# Fitting an antibody to a PemK/MazF toxin

A phenylalanine sits on a β-strand of our target, where a leucine and a valine from an antibody loop reach in to meet it. The target is a bacterial type II toxin of the PemK/MazF family, or possibly one domain of it, and the binder is an antibody Fv. All the structures and binding effects here come from computation, with nothing measured.

The target: MKRPSDIIIDDFTDINLRTVVHVPIIVVCKNTSDYPGKYTARLWDIHKKPTRFVLVKEKIEEIRRCIPPHMARFEPESIDDPVIVETWI

The starting antibody: VH: QVQLLESGGKLVKPGGSLRLSCAASGFTLSRSNMIWIRQAPGKGLEWISYIYTFEDRTIYADSLMGRFTISRDNAKNSLYLQMNSLRTEDTAVYYCARHSLSRDSSGKFIVYLDHWGQGTLVTVSS VL: DIVMTQSPLSLPVTPGEPASISCRSSQSLEDSNGYSLLEWYLQKPGQSPQLLIYLTSDLLSGVPDRFSGSGSGTDFTLKISRVEAEDAGVYYCMQRTQFPFTFGGGTKVEIK

Computed backbone of the complex, before any changes:
Amino acid sequence: MKRPSDIIIDDFTDINLRTVVHVPIIVVCKNTSDYPGKYTARLWDIHKKPTRFVLVKEKIEEIRRCIPPHMARFEPESIDDPVIVETWI
Amino acid sequence: QVQLLESGGKLVKPGGSLRLSCAASGFTLSRSNMIWIRQAPGKGLEWISYIYTFEDRTIYADSLMGRFTISRDNAKNSLYLQMNSLRTEDTAVYYCARHSLSRDSSGKFIVYLDHWGQGTLVTVSS
Amino acid sequence: DIVMTQSPLSLPVTPGEPASISCRSSQSLEDSNGYSLLEWYLQKPGQSPQLLIYLTSDLLSGVPDRFSGSGSGTDFTLKISRVEAEDAGVYYCMQRTQFPFTFGGGTKVEIK
């Protein structure tokens, strides 16, 4: 039996993220091993590991339209995993 | 080396206008969330305005009542604060700062104002 | 806006003695998981502010372990176990729970 898989969602603006995590962080990646050739946006908690909630899209613009409008975009640091494109907090 | 250098602070009369500049080096300013903060003489710190990397969205402290405008110029790698209808209570040292994301040694996210300029003094007096 | 109130406003301290600074918010900074987005900054004389503590109690890398932060809800405390000369300056708490981010009025730590 496989581990519980990701919960693929359509849009983060449809979810009250504060009911799922305390300090929502959305990490955007490209071409992860689980989603080759795709952009993903995964919900994290600031102190916790990543959640199972993930948004999967073909284009980064589609990801960005699904980010709650009050969140700020941050570019990755040079030491971050190269699949990380941007982080929203 | 990340550096921020504010300039343009001077003495102005009430009702006047002034534009402050913040020259950035060691990073691409347009890729960072930036903030203006001021400190009146003998007083605490007060945030003023914030500019997002995404779509250059801007937000302002309500106390400014629409008198100030934050902007940036990518070609000059510079942040600006246009101040209009200045009042004596706007007398302060004005700082620009970078709002950054990093990781601690355990991989936990840290979001904070990691670099500040030295400040530029604006004096509003008749 | 969330009002942050610090006490004392001025704190003269003998080197080697402990110091304690209080910060109170006008509404709870605590979320359902018990985390508070409260930071402590130090502004040394002639310098810009620098972060010491984030998430109420977590020390930024390079900050000496004589510094500690605690608190929850509306009441927060910064402690220095044994004050040193380089600790002089104005200490600010700041909440980042909701916009606008707001600072306390500052506590000036002076070395006697």
């Amino acid at each position: 039996m496989k581990r519980p898989s990701d919960i693929i969602i359509d849009d983060f603006t449809d979810i009250n993220l504060r009911t799922v995590v305390h300090v929502p962080i959305i990490v955007v990646c490209k071409n992860t091993s689980d989603y080759p050739g795709k952009y993903t946006a995964r919900l994290w908690d600031i102190h916790k590991k990543p959640t199972r909630f993930v948004l999967v899209k073909e284009k980064i613009e589609e990801i960005r339209r699904c980010i709650p409008p009050h969140m700020a975009r941050f570019e990755p640091e040079s030491i971050d995993d190269p699949v990380i494109v941007e982080t929203w907090i | 080396q990340v550096q921020l250098l504010e300039s343009g602070g001077k003495l102005v009369k009430p009702g006047g206008s002034l534009r402050l500049s913040c020259a950035a080096s060691g990073f691409t300013l347009s890729r960072s969330n930036m903030i203006w903060i001021r400190q009146a003489p003998g007083k605490g710190l007060e945030w003023i305005s914030y500019i997002y990397t995404f779509e250059d969205r801007t937000i302002y402290a309500d106390s400014l009542m629409g008198r100030f405008t934050i902007s940036r110029d990518n070609a000059k790698n510079s942040l600006y604060l246009q101040m209009n209808s200045l009042r004596t209570e706007d007398t302060a040292v004005y700082y620009c700062a970078r709002h950054s994301l990093s990781r601690d040694s355990s991989g936990k996210f840290i979001v904070y104002l990691d670099h500040w300029g030295q400040g530029t003094l604006v004096t509003v007096s008749s | 806006d969330i009002v942050m109130t610090q006490s004392p406003l001025s704190l003269p301290v003998t080197p080697g003695e402990p110091a304690s600074i209080s910060c109170r918010s006008s509404q709870s900074l605590e979320d359902s998981n018990g985390y508070s987005l409260l930071e402590w900054y130090l502004q040394k004389p002639g310098q810009s502010p620098q972060l010491l503590i984030y998430l109420t109690s977590d020390l930024l890398s390079g900050v000496p372990d004589r510094f500690s932060g605690s608190g929850s809800g509306t009441d927060f405390t910064l402690k220095i176990s044994r004050v040193e000369a380089e600790d002089a300056g104005v200490y600010y708490c700041m909440q980042r729970t909701q916009f606008p981010f707001t600072f306390g009025g500052g506590t000036k730590v002076e070395i006697k």

That phenylalanine is Phe74. Target residues have no prefix, while antibody residues carry H: or L: for the heavy or light chain, numbered sequentially along each. Every candidate is built from, and compared with, the working design, meaning the best one so far.

## L:Asp31→Ser

L:Asp31, in CDR-L1, rests against His22. Does a serine here at least match the working design?

Yes, it matches it in predicted binding, and the aspartate stays. Serine only grazes Arg18 and His22, which suggests that neither the negative charge nor the closer contact contributes much.

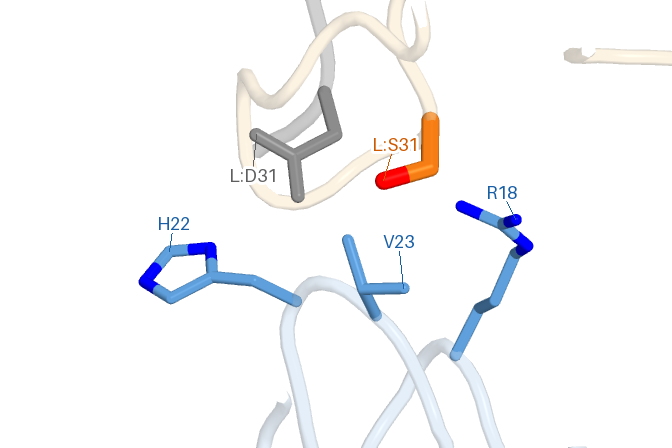
L:Asp31→Ser beside Arg18, His22 and Val23, with the old side chain gray, the new one orange and the target's residues blue. Here and below, any dashes link polar atoms that lie close in one sampled model; the text follows the consensus of the predictions, so the two can differ.

## H:Tyr50→His

H:Tyr50, in CDR-H2, just brushes Ala72. Where does a histidine leave us?

Behind the working design, by prediction. The candidate has no reliable placement on the target. So light a contact hardly explains the loss, though the larger ring may support neighboring residues.

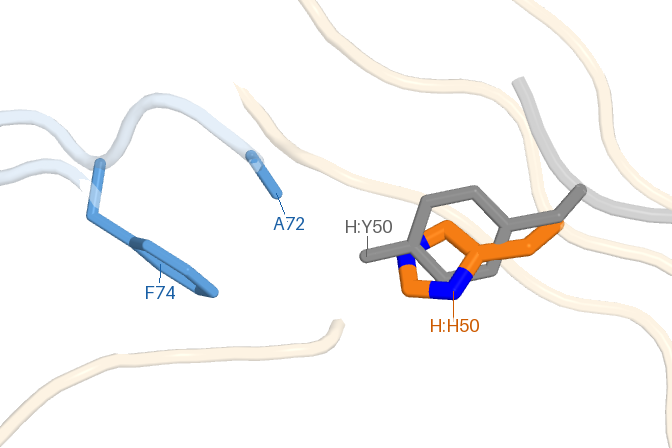
H:Tyr50→His with Ala72 and Phe74.

## H:Arg57→Glu

H:Arg57, also in CDR-H2, hydrogen-bonds to the backbone of Pro69. Would ordering the glutamate version get us a better binder?

No, it is predicted to be far worse, and its position on the target is uncertain. Glutamate cannot donate a hydrogen bond to a backbone carbonyl, so that link is presumably gone.

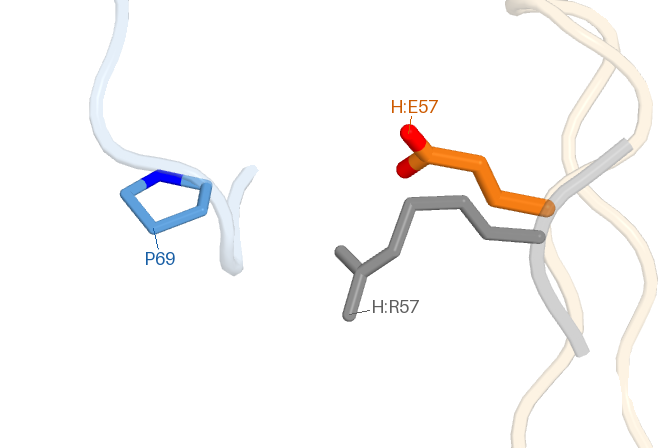
H:Arg57→Glu near Pro69, overlaid on the earlier design's pose.

## H:Arg57→Ser

If the same arginine on Pro69 becomes a small, neutral serine, does the antibody hold on any differently?

Yes, its predicted hold weakens sharply, again without a trustworthy pose. An unwelcome negative charge therefore cannot be the whole story with glutamate. Both replacements probably lack arginine's long reach as a hydrogen-bond donor.

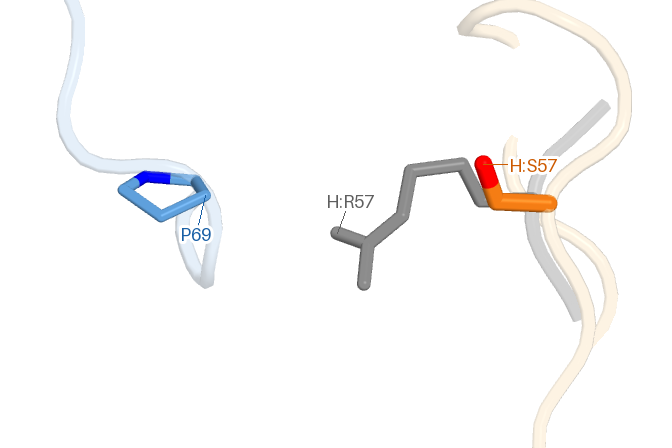
H:Arg57→Ser near Pro69, overlaid on the earlier design's pose.

## H:Ser100→Gly

H:Ser100, in CDR-H3, makes glancing contact with Phe74. True or false: glycine here changes binding very little.

False: predicted binding deteriorates badly, and no dependable pose emerges. Little direct contact is at stake, but glycine may loosen the loop that positions H:Leu101 next door.

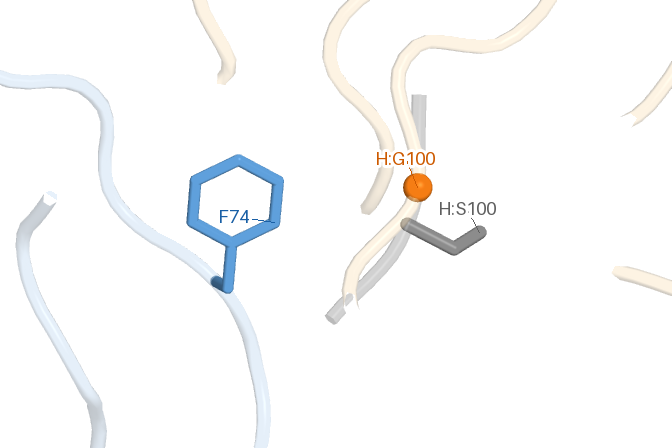
H:Ser100→Gly next to Phe74.

## H:Asn33→Trp

H:Asn33, in CDR-H1, hydrogen-bonds to the backbone of Arg73. Is a tryptophan predicted to bind more strongly?

No, it appears to bind much more weakly, and the complex cannot be modelled with confidence. A bulky indole probably has no room where a small amide meets the target's main chain.

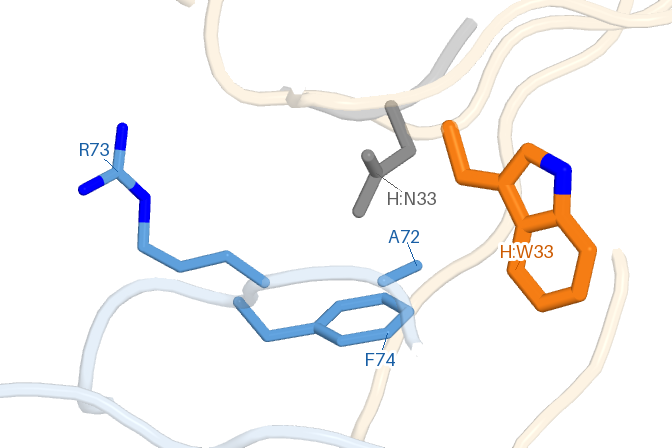
H:Asn33→Trp with Ala72, Arg73 and Phe74.

## H:Leu101→Thr

H:Leu101 lies against Phe74, Thr87 and Ile89, a largely nonpolar patch of strand. Does threonine clear the bar set by the working design?

No, it falls short in the prediction, with no settled binding position. Being shorter and more polar, threonine likely covers this patch less well.

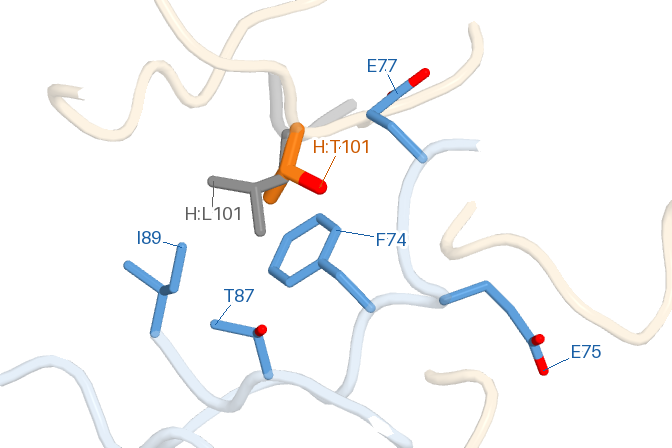
H:Leu101→Thr among Phe74, Thr87 and Ile89.

## H:Thr53→Trp

H:Thr53, in CDR-H2, also hydrogen-bonds to the Arg73 backbone. Where does a tryptophan here stand against the working design?

Far behind in predicted binding, and its placement is unresolved. As at H:Asn33, a large ring would plausibly remove a short hydrogen bond and crowd the strand.

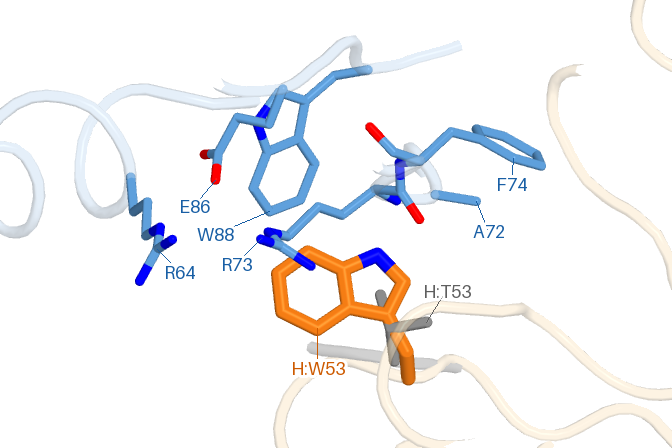
H:Thr53→Trp near Arg64, Arg73 and Trp88, overlaid on the earlier design's pose.

## L:Asn33→His and L:Leu55→Ala

L:Asn33 touches His22, and L:Leu55, in CDR-L2, leans on Ile46. Would changing them to histidine and alanine buy a better binder?

No, just an equivalent one by prediction, so neither change is kept. The histidine still meets His22, while the alanine has no lasting target contact. The Ile46 contact looks dispensable, unless one change is offsetting the other.

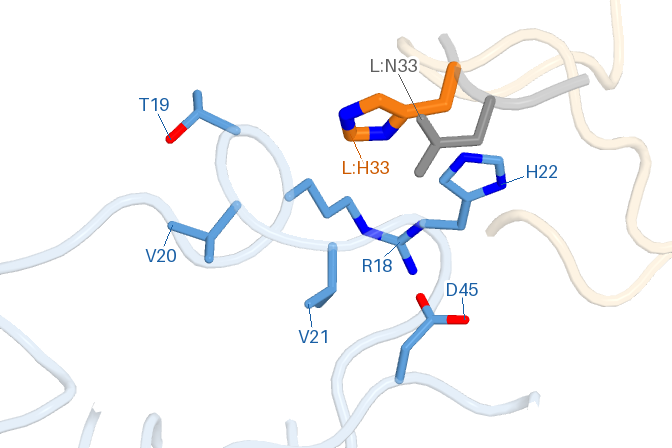
L:Asn33→His with Arg18, His22 and Asp45.

## H:Ser100→Arg and H:Phe109→Gly

Within CDR-H3, H:Ser100 skims Phe74 and H:Phe109 nestles against Ile25 and Trp44. With arginine and glycine swapped in, does the grip change?

Yes, the modelled grip is far weaker, and no convincing pose remains. Removing the ring could uncover a hydrophobic patch, and arginine could disturb the loop. Either or both may be responsible.

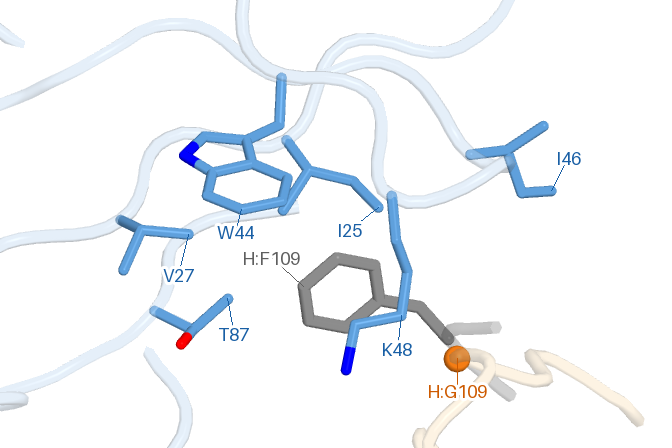
H:Phe109→Gly with Ile25, Trp44 and Ile46.

## H:Tyr52→Met

H:Tyr52, in CDR-H2, sits against Ala72 and hydrogen-bonds to the His70 backbone. True or false: methionine makes little difference.

False: predicted binding improves, and this becomes the working design. Methionine keeps the Ala72 contact and gives up the hydrogen bond, while H:Asn33 now packs against Phe74. A slimmer, flexible side chain may let the heavy chain settle closer to the strand.

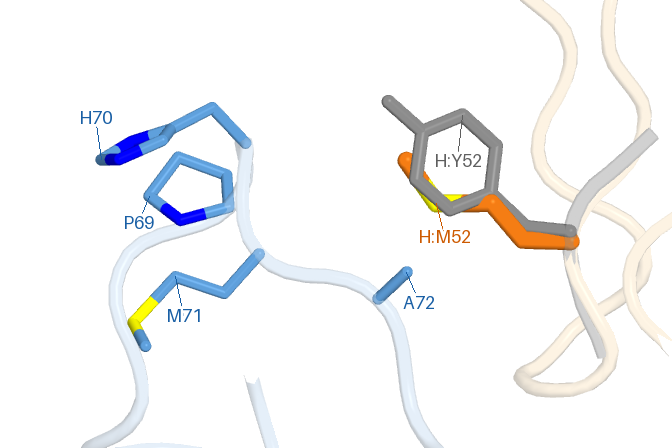
H:Tyr52→Met alongside His70, Met71 and Ala72.

## H:Leu101→Phe

Back to the leucine on Phe74, Thr87 and Ile89. Is phenylalanine predicted to bind more strongly?

No, it appears weaker, so leucine stays. The ring reaches the same residues, H:Met52 picks up His70, and H:Arg103 forms a salt bridge with Asp80. However, H:His99 and H:Val111 both lose Phe74, suggesting that the bulk displaces them. Together with threonine, this points to a need for a medium-sized hydrophobe.

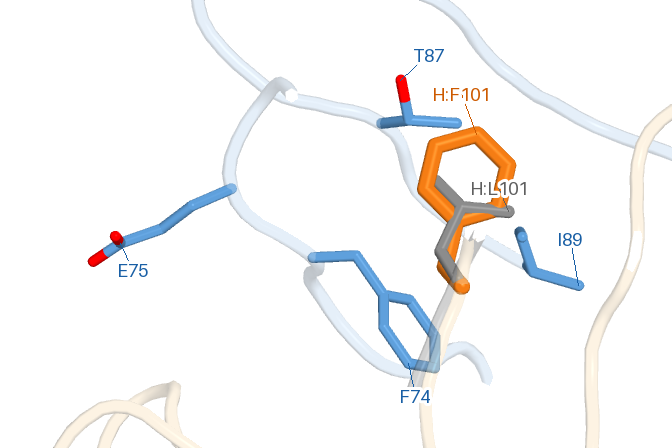
H:Leu101→Phe among Phe74, Thr87 and Ile89.

## L:Asp31→His

L:Asp31 still rests on His22. Is a histidine here at least as good as the working design?

Yes, it is predicted to match it, and is not adopted. Histidine lies against Arg18 and hydrogen-bonds to it, trading one partner for another. As with serine, the position seems tolerant.

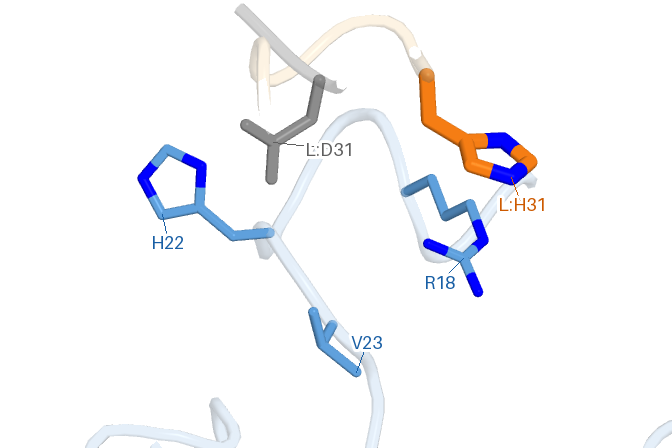
L:Asp31→His with Arg18, His22 and Val23.

## H:Phe54→Tyr and L:Phe99→Tyr

H:Phe54, in CDR-H2, lies against Arg64 and Trp88, while L:Phe99, in CDR-L3, has no consistent target contact. Where does making both tyrosine put the candidate?

Ahead in predicted binding, and both changes join the working design. H:Tyr54 keeps the old partners and also packs against Arg73, while L:Tyr99 hydrogen-bonds to the His70 backbone. Adding hydroxyls plausibly offers polar contacts without sacrificing the rings, but the credit cannot be divided between them.

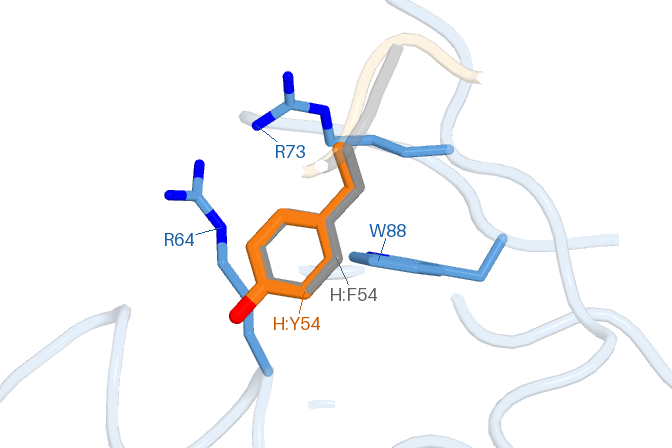
H:Phe54→Tyr with Arg64, Arg73 and Trp88.

## H:Ser100→Thr

H:Ser100 remains at the fringe of Phe74. Would ordering threonine here give a better binder?

No, the prediction is a tie, and serine stays. Threonine makes the same faint contact. Unlike glycine, it keeps a small hydroxyl-bearing side chain, which may be enough to preserve the loop's shape.

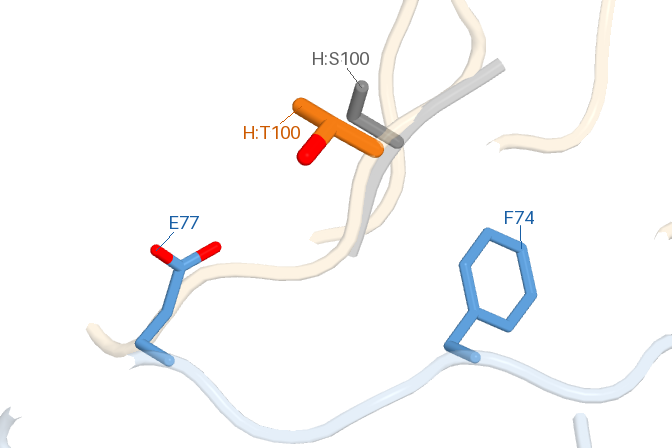
H:Ser100→Thr near Phe74 and Glu77.

## H:Ser102→Asn

H:Ser102, in CDR-H3, hydrogen-bonds to Glu77. Does the antibody hold on differently with asparagine?

Not really: the computed hold is about the same, so serine is retained. Asparagine merely brushes Glu77. The lost bond seems to be worth little, perhaps because water can satisfy this loop glutamate just as well.

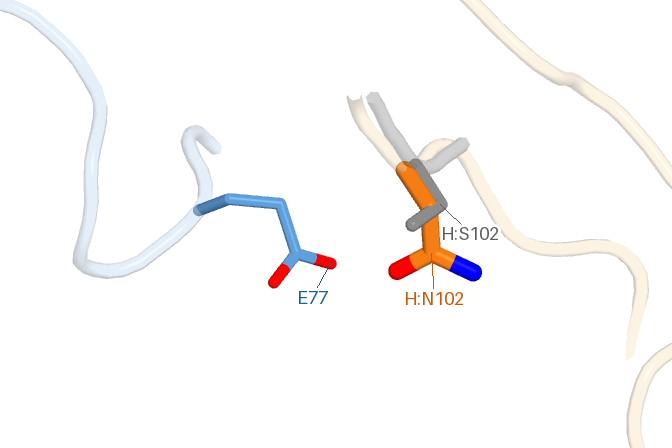
H:Ser102→Asn beside Glu77.

## L:Glu30→Gly

L:Glu30, in CDR-L1, makes no sustained contact with the target. True or false: glycine here barely affects binding.

False: predicted binding improves, and glycine enters the working design. It makes no sustained contact either, but L:Tyr35 now packs against Val23. The effect is probably indirect, perhaps through a more pliable loop or the removal of a charge.

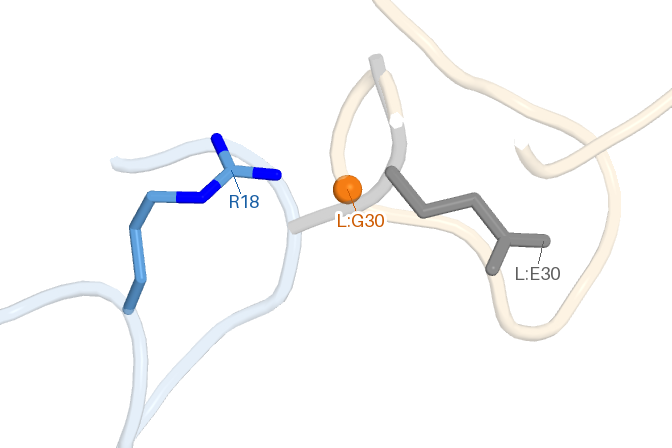
L:Glu30→Gly with Arg18.

## H:His99→Arg and L:Phe101→Trp

H:His99, in CDR-H3, presses on Phe74, whereas L:Phe101, in CDR-L3, has no regular target partner. Is the arginine and tryptophan pair predicted to bind more strongly?

No, it appears to bind more weakly, and both are dropped. Arginine still meets Phe74, tryptophan finds no partner, and H:Met52 gains His70. But hydrogen bonds involving the backbone disappear between H:Thr53 and Arg73, H:Arg57 and Pro69, and L:Tyr99 and His70. One or both larger residues may shift the antibody along this stretch.

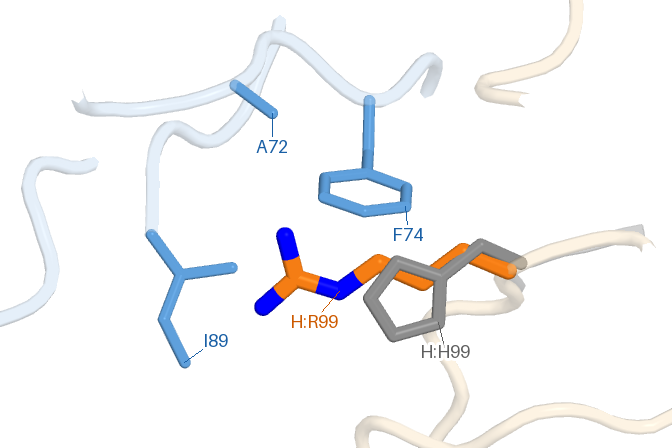
H:His99→Arg with Ala72, Phe74 and Ile89.

## The final design

The best design carries H:Tyr52→Met, H:Phe54→Tyr, L:Phe99→Tyr and L:Glu30→Gly. It is predicted to bind far better than the start, although its modelled interface is only moderately certain.

The final antibody: VH: QVQLLESGGKLVKPGGSLRLSCAASGFTLSRSNMIWIRQAPGKGLEWISYIMTYEDRTIYADSLMGRFTISRDNAKNSLYLQMNSLRTEDTAVYYCARHSLSRDSSGKFIVYLDHWGQGTLVTVSS VL: DIVMTQSPLSLPVTPGEPASISCRSSQSLGDSNGYSLLEWYLQKPGQSPQLLIYLTSDLLSGVPDRFSGSGSGTDFTLKISRVEAEDAGVYYCMQRTQYPFTFGGGTKVEIK

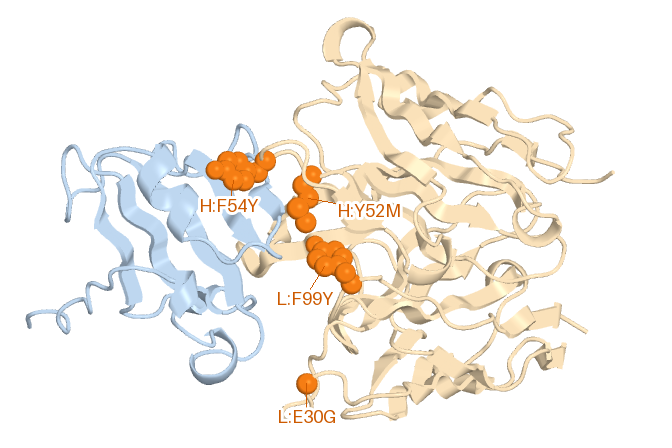
The final complex, with the target pale blue, the antibody pale orange and side chains that differ from the start as orange spheres.

## What this target wants from a binder

The predictions favor a snug fit around Phe74, with a medium-sized hydrophobe at H:Leu101, flanked by H:His99 and H:Val111. A small serine or threonine suits H:100.

They also favor hydrogen bonds to the target's backbone from Pro69 to Arg73: a long donor at H:Arg57, compact polar residues at H:Asn33 and H:Thr53, and possibly L:Tyr99. Over Ala72, methionine is preferred to tyrosine at H:52, and tyrosine to histidine at H:50.

In the final model, H:Tyr54 lies against Arg64, Arg73 and Trp88 and hydrogen-bonds to Glu61. H:Phe109 covers Ile25, Trp44 and Ile46, L:Tyr35 spans His22, Val23 and His47, and H:Arg31 forms a salt bridge with Glu75. None of these is tested alone.

Predicted binding is forgiving at L:31 and H:102, and benefits from glycine at L:30. The predictions argue against tryptophan beside the Arg73 backbone, shortening H:Arg57, glycine at H:100, and added bulk that pulls neighbors off Phe74.